Side-chain swaps in a minibinder against a Penicillium thioesterase domain-containing protein

The target is a thioesterase domain-containing protein from Penicillium, and the sequence used may cover just one domain of it. The binding site combines a helix near the N-terminus, a central stretch of helix and loop, and the C-terminal tail. All structures and binding effects described here are computed, and none is measured.

Target sequence: MAPTPESEVLSDADFEQSLHDYLNRMNDFAQTKSWYPDFNKLEISIENFSQTPNPSVTYRFRVIEELCNNANVLHGGCAVLLVDDLTTVLLGALSKPGLFTRMGASKHLSATLIRPLRQGEEARIVSEIEYSGKNRAVLRAKLYRVESGELCAILENDRANTDPPVKSNL

Starting minibinder, 73 residues: MKVEYLRPMGPFKTKDGAIVFVWLVKKDGKKGIAVLFDDDDEMDEKLLDKDEIRKLLKPEDADYVIKLADDDN

Predicted structure:
């Protein structure tokens, strides 16, 4: 495990485990967020990850019926929601008290929807932190159809750190 | 160098339904469990022992957290 200049880089094993922990917690908390889709039915898996050159994670999922509009394609709003949540997993997985523990709040969320993903197709989300500082993080994602490799959407999530002051008794 | 944050373990929903955030830490060369209690205006961070973790978290979550604190011996 090669450290950063500040020795803040997790080992690959620790990074992988933290990604799984935060992804699993998102799934566990789905029913406490009343407007979210039932994520318990969506089997999102981590296909790949890296901390260099930018922290990144790649997810796989199948477009199940619950994610689709009346034309049986992935609802564009659902795609945005999934990417918003899944890009913030990176922030949680690398968080410290005072630094994105709450995963921040979106200040700018944009999406360009390029091609449809049909019910039953497998999708890939490639997400990364483009920039992260004490007060702000910029996350980017690309959504692909797995079978063809075609780009289906690009997204940006610009987030402010919302952690309040930390009273440490350690 | 009093406390080193080794890895976040994510938020957990406690037995009482509150959300807490947990880190594996190293303090004075020994692994520990740091728990961050979230209030609107501040977060309160405490080091909890295994008995306190078992009282706070659901059984499966407590087992997971405690196992991680024990594994590097």
């Amino acid at each position: 495990m090669a450290p950063t200049p500040e020795s803040e880089v997790l080992s690959d094993a620790d990074f992988e485990q933290s990604l799984h922990d935060y992804l699993n917690r998102m799934n566990d908390f789905a029913q406490t967020k009343s407007w979210y889709p039932d994520f318990n039915k969506l089997e999102i898996s981590i296909e790949n990850f890296s901390q260099t050159p930018n922290p990144s994670v790649t997810y796989r999922f199948r477009v199940i019926e619950e994610l689709c509009n009346n034309a049986n394609v992935l609802h564009g709003g659902c795609a945005v929601l999934l990417v918003d949540d899944l890009t913030t997993v990176l922030l949680g997985a690398l968080s410290k008290p005072g630094l994105f523990t709450r995963m921040g709040a979106s200040k700018h969320l944009s999406a360009t929807l390029i091609r449809p993903l049909r019910q039953g197709e497998e999708a890939r989300i490639v997400s990364e932190i483009e920039y992260s500082g004490k007060n702000r993080a910029v996350l980017r994602a690309k959504l692909y159809r797995v079978e063809s490799g075609e780009l289906c959407a690009i997204l940006e999530n610009d987030r402010a750190n919302t952690d309040p002051p930390v009273k440490s008794n350690l | 160098m009093k406390v080193e944050y080794l890895r976040p373990m994510g938020p957990f929903k406690t037995k009482d339904g509150a959300i807490v955030f947990v880190w594996l830490v190293k303090k004075d060369g020994k692994k520990g469990i740091a728990v961050l209690f979230d209030d609107d205006d501040e977060m309160d961070e405490k080091l909890l022992d295994k008995d306190e973790i078992r009282k706070l978290l659901k059984p499966e979550d407590a087992d997971y957290v405690i196992k991680l604190a024990d594994d590097d011996n």

In the starting model, the binder's first strand lies against target Tyr22, Arg25 and Phe29. Its second and third strands meet the loop carrying target Pro97, Thr101 and Arg102, and its fourth pairs with the target's tail through backbone hydrogen bonds. Each variant is made from and compared with the current lead, initially the starting design.

The predicted outcome of W23F+E45V is no real change in binding. On the second strand, binder Phe23 still rests on target Lys96, Pro97 and Thr101 but lacks tryptophan's hydrogen bond to the Ser95 backbone. On the fourth, binder Val45 loses glutamate's hydrogen bonds to target Lys167, Ser168 and Asn169, keeps Leu170 and reaches Pro97. New contacts, including a salt bridge from binder Glu42 to target Lys167, may offset the losses. Neither swap is kept.

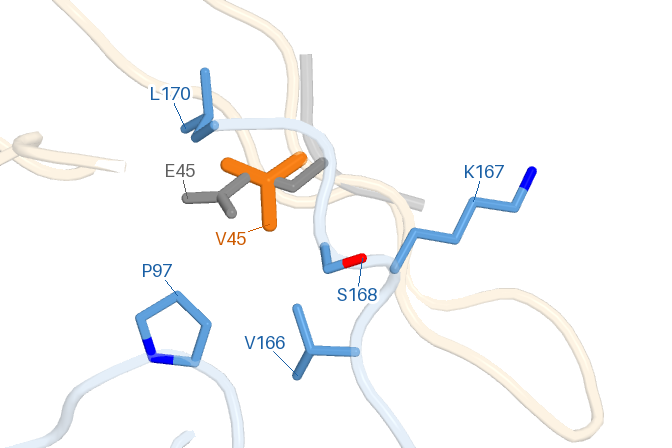
E45V is shown with target Pro97, Lys167, Ser168 and Leu170, with the old side chain gray, the new one orange and target residues blue. Only one of the repeated predictions is pictured each time, with dashes for its possible hydrogen bonds; the description keeps to bonds found in a majority of the models.

The F21S+A34Q variant looks like a far worse binder than the current lead in the prediction and is dropped. In the lead, binder Phe21 touches target Thr101, and binder Ala34 on the third strand touches target Leu170. The variant cannot be placed reliably, so its contacts are unknown. Removing an aromatic ring or crowding a small site with glutamine could each be responsible.

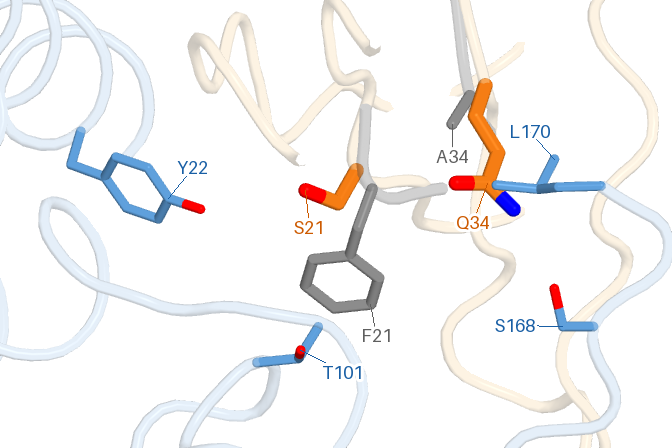
F21S+A34Q is overlaid on the earlier design's pose, with target Tyr22, Thr101, Ser168 and Leu170.

As a result of P8L, much of the predicted affinity is lost. Binder Pro8, on the first strand, nestles against target Tyr22 and Ala93, whereas the leucine variant finds no dependable binding position. Proline's compact ring and restricted backbone may both suit this spot, and it stays.

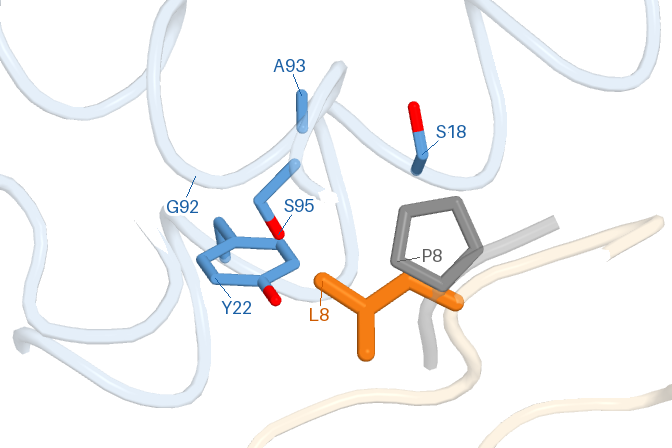
P8L is overlaid on the earlier design's pose, near target Ser18, Tyr22 and Ala93.

For M43F, computed binding is on par with that of the current lead. Binder Met43, on the fourth strand, lies against target Thr101, Arg102, Pro164 and Val166 and shares backbone hydrogen bonds with Pro165 and Lys167. Phenylalanine preserves all of this and adds target Asp163. The site appears to accept either large hydrophobic side chain, and methionine is retained.

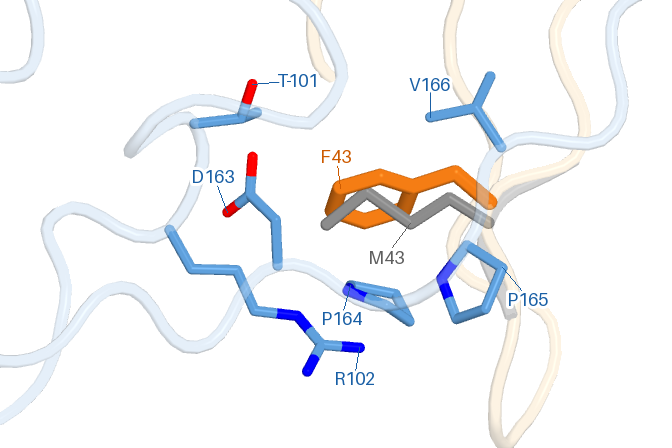
M43F is shown with target Thr101, Arg102 and Asp163 through Val166.

With P8Y, predicted binding moves downward. Binder Tyr8 keeps proline's contacts with target Tyr22 and Ala93, adds Gly92 and makes a backbone hydrogen bond with Ser18. Elsewhere some contacts form, but binder Ile19, Ala34 and Leu36 part from target Phe29, Leu170 and Thr101, respectively. The bulky ring may shift how the sheet sits, and the swap is discarded.

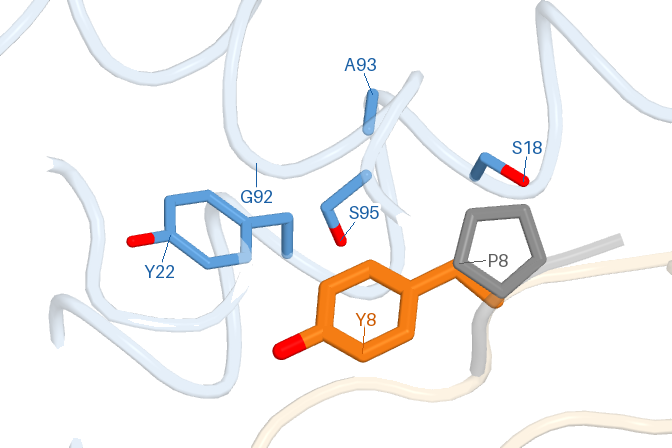
P8Y is shown with target Ser18, Tyr22, Gly92 and Ala93.

The modelled outcome of R7Y+M43V is a loss of binding. Binder Arg7 only grazes the target, while Tyr7 settles against target Asp14, Gln17 and Ser18. The shorter binder Val43 keeps target Pro164 and Val166 but gives up Thr101, Arg102 and the backbone bond to Pro165. Losing this link between loop and tail is a plausible cause, although the swaps are not tested separately. Neither is kept.

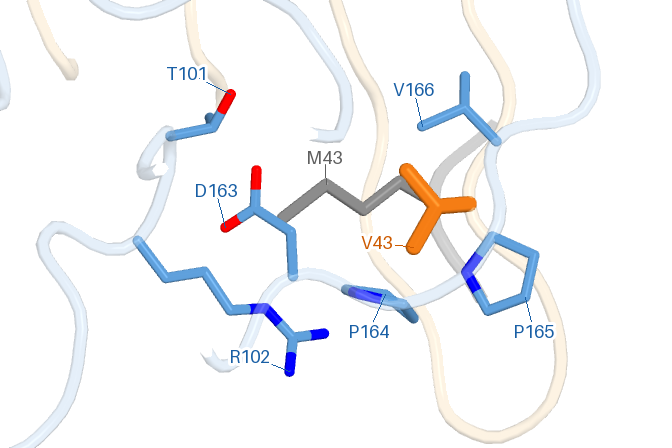
M43V is shown with target Thr101, Arg102, Pro164, Pro165 and Val166.

The M9A variant is predicted to bind neither better nor worse than the current lead. On the binder's first strand, methionine and alanine alike merely brush target Asp21, Tyr22 and Arg25, suggesting that the longer side chain contributes little. The lead is unchanged.

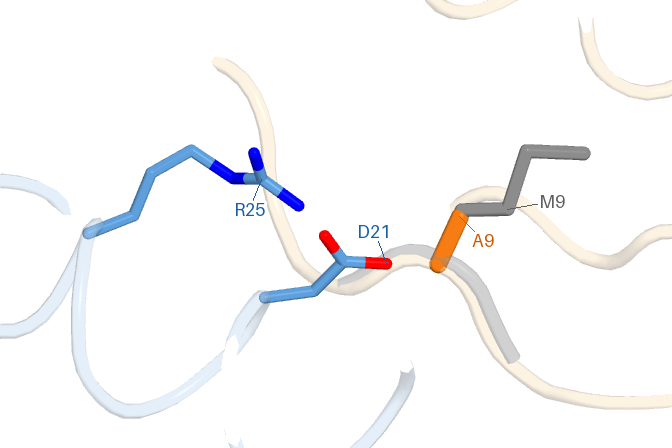
M9A is shown with target Asp21 and Arg25.

As a result of D71E, computed affinity is neither gained nor lost. This loop position near the binder's C-terminus has no persistent target contact with either residue, and the charge stays the same. The swap is not adopted.

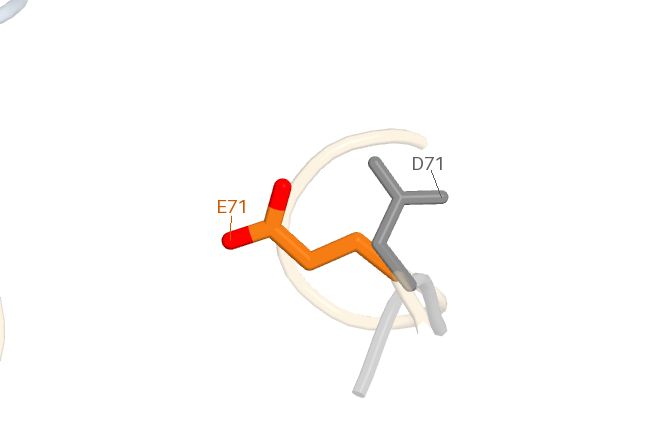
D71E is shown with no target residue close enough to be drawn.

For P11Q+E45I, predicted binding is weaker than that of the current lead. Binder Pro11 touches target Tyr22 and Phe29, but Gln11 holds only Phe29. Binder Ile45 retains target Leu170 while losing the hydrogen bonds to Lys167, Ser168 and Asn169. Poorer packing on the aromatic rings, looser pairing with the tail, or both may outweigh a new salt bridge from binder Asp61 to target Arg25. The pair is set aside.

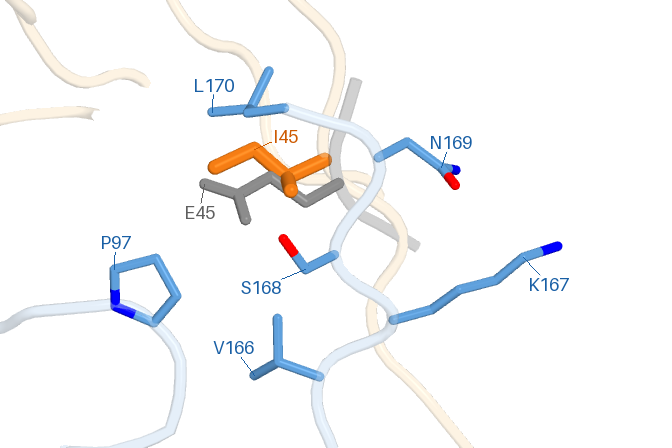
E45I is shown with target Pro97 and Val166 through Leu170.

With P8F+Y64F, predicted binding falls sharply, and the lead stands. One swap puts a large ring where binder Pro8 meets target Tyr22 and Ala93. The other removes the hydroxyl from binder Tyr64, a second-helix residue that hydrogen-bonds to target Asp21. No trustworthy arrangement of the complex emerges. The result agrees with the earlier replacements of Pro8, but Y64F may contribute too.

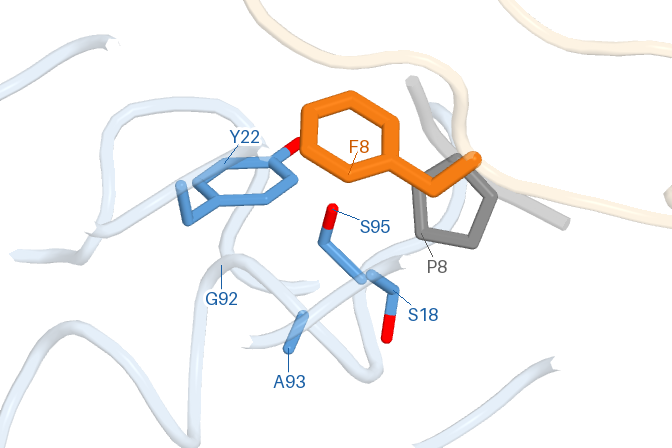
P8F is overlaid on the earlier design's pose, near target Tyr22, Gly92 and Ala93.

The computed outcome of A34G+D44N is no real change in binding. Binder Gly34 lacks the methyl group that touches target Leu170. Binder Asn44 loses aspartate's hydrogen bond to target Asn169 and only skims Lys167, while binder Pro8 picks up target Leu10. Neither lost contact seems essential, and the swaps are not carried forward.

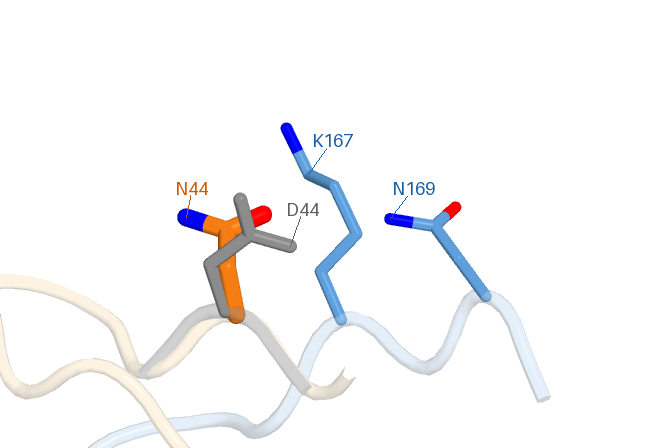
D44N is shown with target Lys167 and Asn169.

The W23Y variant looks like a far better binder than the current lead in the prediction. Binder Tyr23 keeps tryptophan's packing against target Ser95, Lys96, Pro97 and Thr101, and it hydrogen-bonds to both Ser95 and Thr101, where tryptophan bonds only to the Ser95 backbone. A tyrosine hydroxyl can both donate and accept hydrogen bonds, which probably suits this loop. The smaller ring may also allow a closer fit, since binder Pro8 gains target Leu94, Ser95 and a backbone hydrogen bond with Ser18, although binder Leu36 loses target Thr101. This variant becomes the current lead.

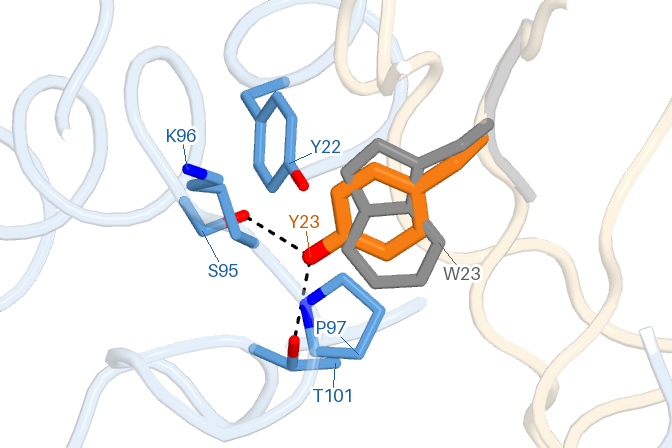
W23Y is shown with target Ser95, Lys96, Pro97 and Thr101.

As a result of F21L+L47I, predicted affinity drops steeply. Binder Phe21 now contacts target Thr101 and Arg102, but Leu21 reaches only Thr101. Binder Ile47 touches target Leu170 just as leucine does. Elsewhere, binder Pro8, Ala34 and Glu45 lose packing against target Ser95, Leu170 and Ser168, respectively. The missing flat ring is a likely factor, though altered branching at binder position 47 could also disturb the fit. Both swaps are rejected.

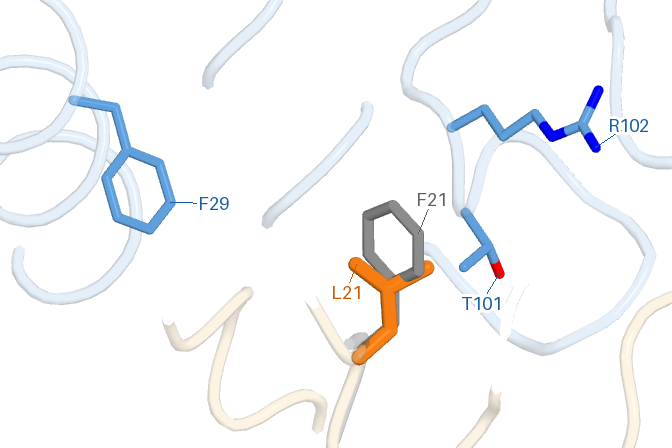
F21L is shown with target Phe29, Thr101 and Arg102.

For F21Y+L68E, modelled binding is stronger than that of the current lead. Binder Tyr21 preserves the ring's contacts with target Thr101 and Arg102, while position 68, on the binder's second helix, has no lasting target contact as leucine or glutamate. Binder Pro8 loses target Leu94 and Ser95, and binder Lys27 loses target Leu170. These contacts do not explain the gain, and neither swap can be credited alone. Both join W23Y in the new lead.

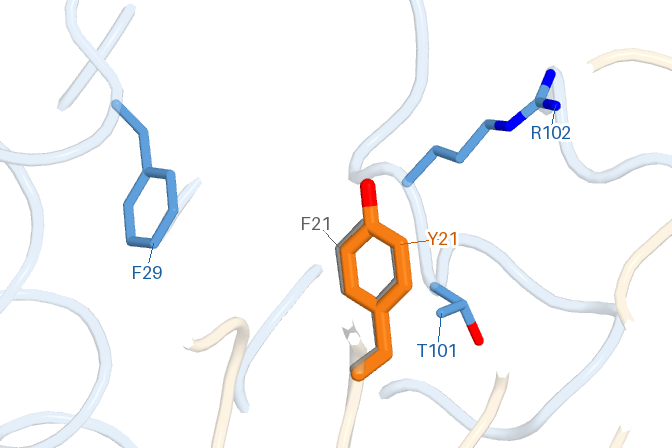
F21Y is shown with target Phe29, Thr101 and Arg102.

With Y23D, the direction of predicted binding is downward. Binder Asp23 makes only a glancing contact with target Pro97, giving up tyrosine's packing along the loop and its hydrogen bonds to Ser95 and Thr101. Aspartate is probably too short to fill the space, and its charge would be costly to bury. Tyrosine stays.

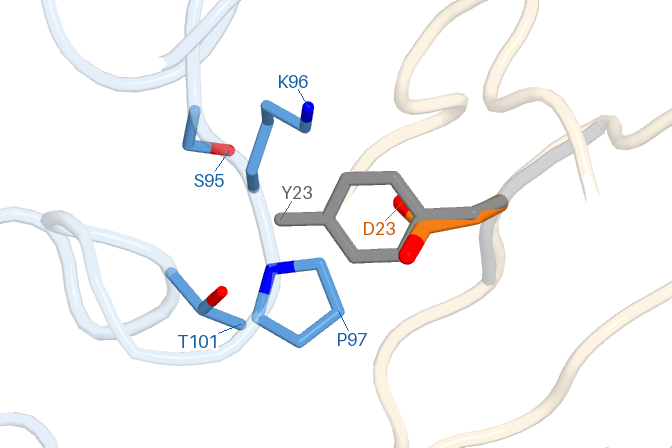
Y23D is shown with target Ser95, Lys96, Pro97 and Thr101.

The expected outcome of K13I is no real change in binding. On the first strand, binder Lys13 scarcely reaches target Asp28, whereas Ile13 makes a hydrophobic contact with Phe29. Binder Pro11 gains packing against target Arg25, but binder Pro8 loses its backbone bond with target Ser18. These changes may cancel, and the swap is not kept.

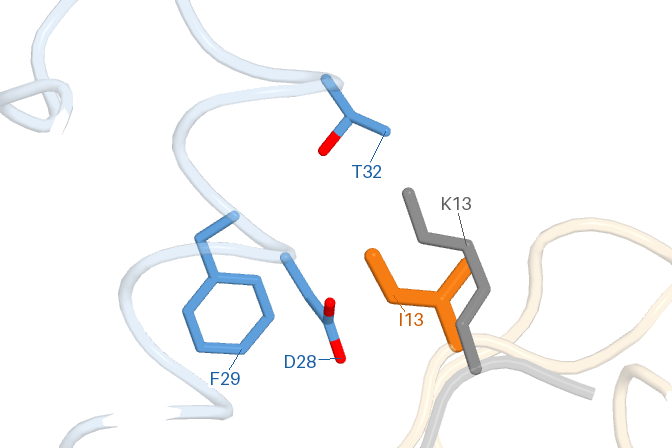
K13I is shown with target Asp28, Phe29 and Thr32.

The Y23W+M43F variant is modelled as a worse binder than the current lead. Binder Trp23 still lies against target Lys96, Pro97 and Thr101 but lacks tyrosine's hydrogen bonds to Ser95 and Thr101. Binder Phe43 keeps methionine's contacts and adds target Asp163 and Val166. Because M43F alone is neutral in the starting design, the return to tryptophan is the likelier cause. The lead is retained.

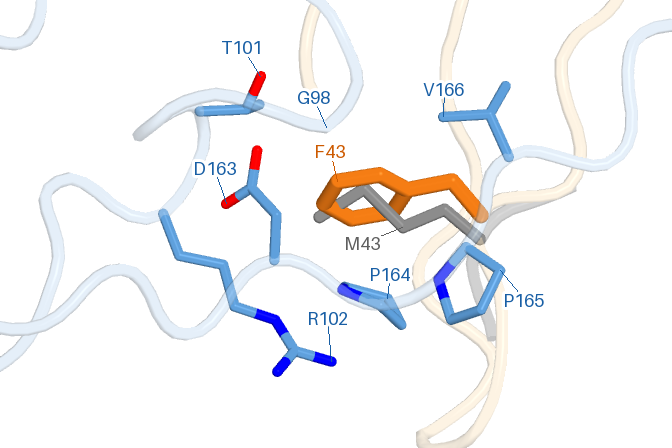
M43F is shown with target Gly98, Thr101, Arg102 and Asp163 through Val166.

As a result of L6V, predicted affinity is essentially unchanged. Leucine and valine at this position on the binder's first strand both sit at the fringe of target Leu10 and Asp14, so there seems to be little packing to lose. The swap is not adopted.

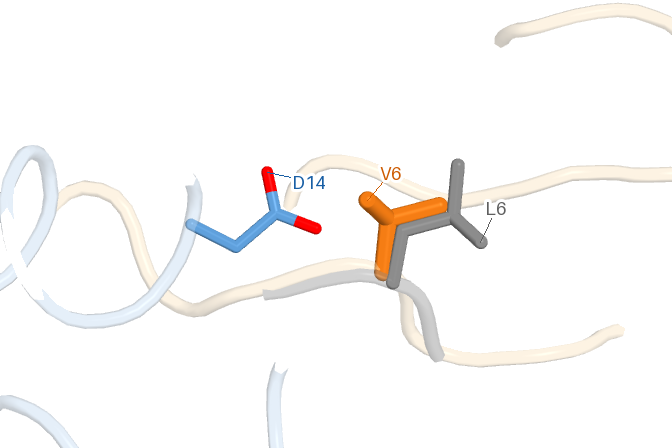
L6V is shown with target Asp14.

The best design overall carries F21Y+W23Y+L68E. It is predicted to bind far better than the starting design, and its interface is modelled with confidence.

Final sequence: MKVEYLRPMGPFKTKDGAIVYVYLVKKDGKKGIAVLFDDDDEMDEKLLDKDEIRKLLKPEDADYVIKEADDDN

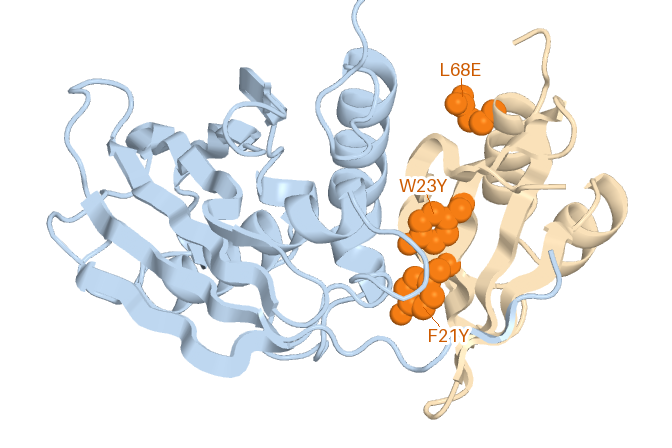
The final complex is shown with the target pale blue, the binder pale orange and the side chains changed by F21Y+W23Y+L68E as orange spheres.

Against this target, the predictions most clearly favor tyrosine at binder position 23, where a ring covers the loop around target Pro97 and a hydroxyl can bond to Ser95 and Thr101. Tryptophan and aspartate both do worse there. They also favor proline at binder position 8, against target Tyr22 and Ala93, over the bulkier residues tried. On evidence from paired swaps, binder position 21 is best kept aromatic beside target Thr101 and Arg102, avoiding serine and leucine. Binder position 43 appears to want a hydrophobic side chain long enough to span loop and tail, such as methionine or phenylalanine.

The favored design also keeps its fourth strand paired with the target's tail, binder Pro11 against target Tyr22 and Phe29, and polar links from binder Asp38 and Tyr64 to target Arg102 and Asp21, respectively, although no variant isolates their value. The swaps tried at peripheral binder positions 6, 9, 13 and 71 bring no predicted benefit. Overall, the predictions favor side chains matched to the site in size and hydrogen bonding, and extra contacts alone do not assure a gain.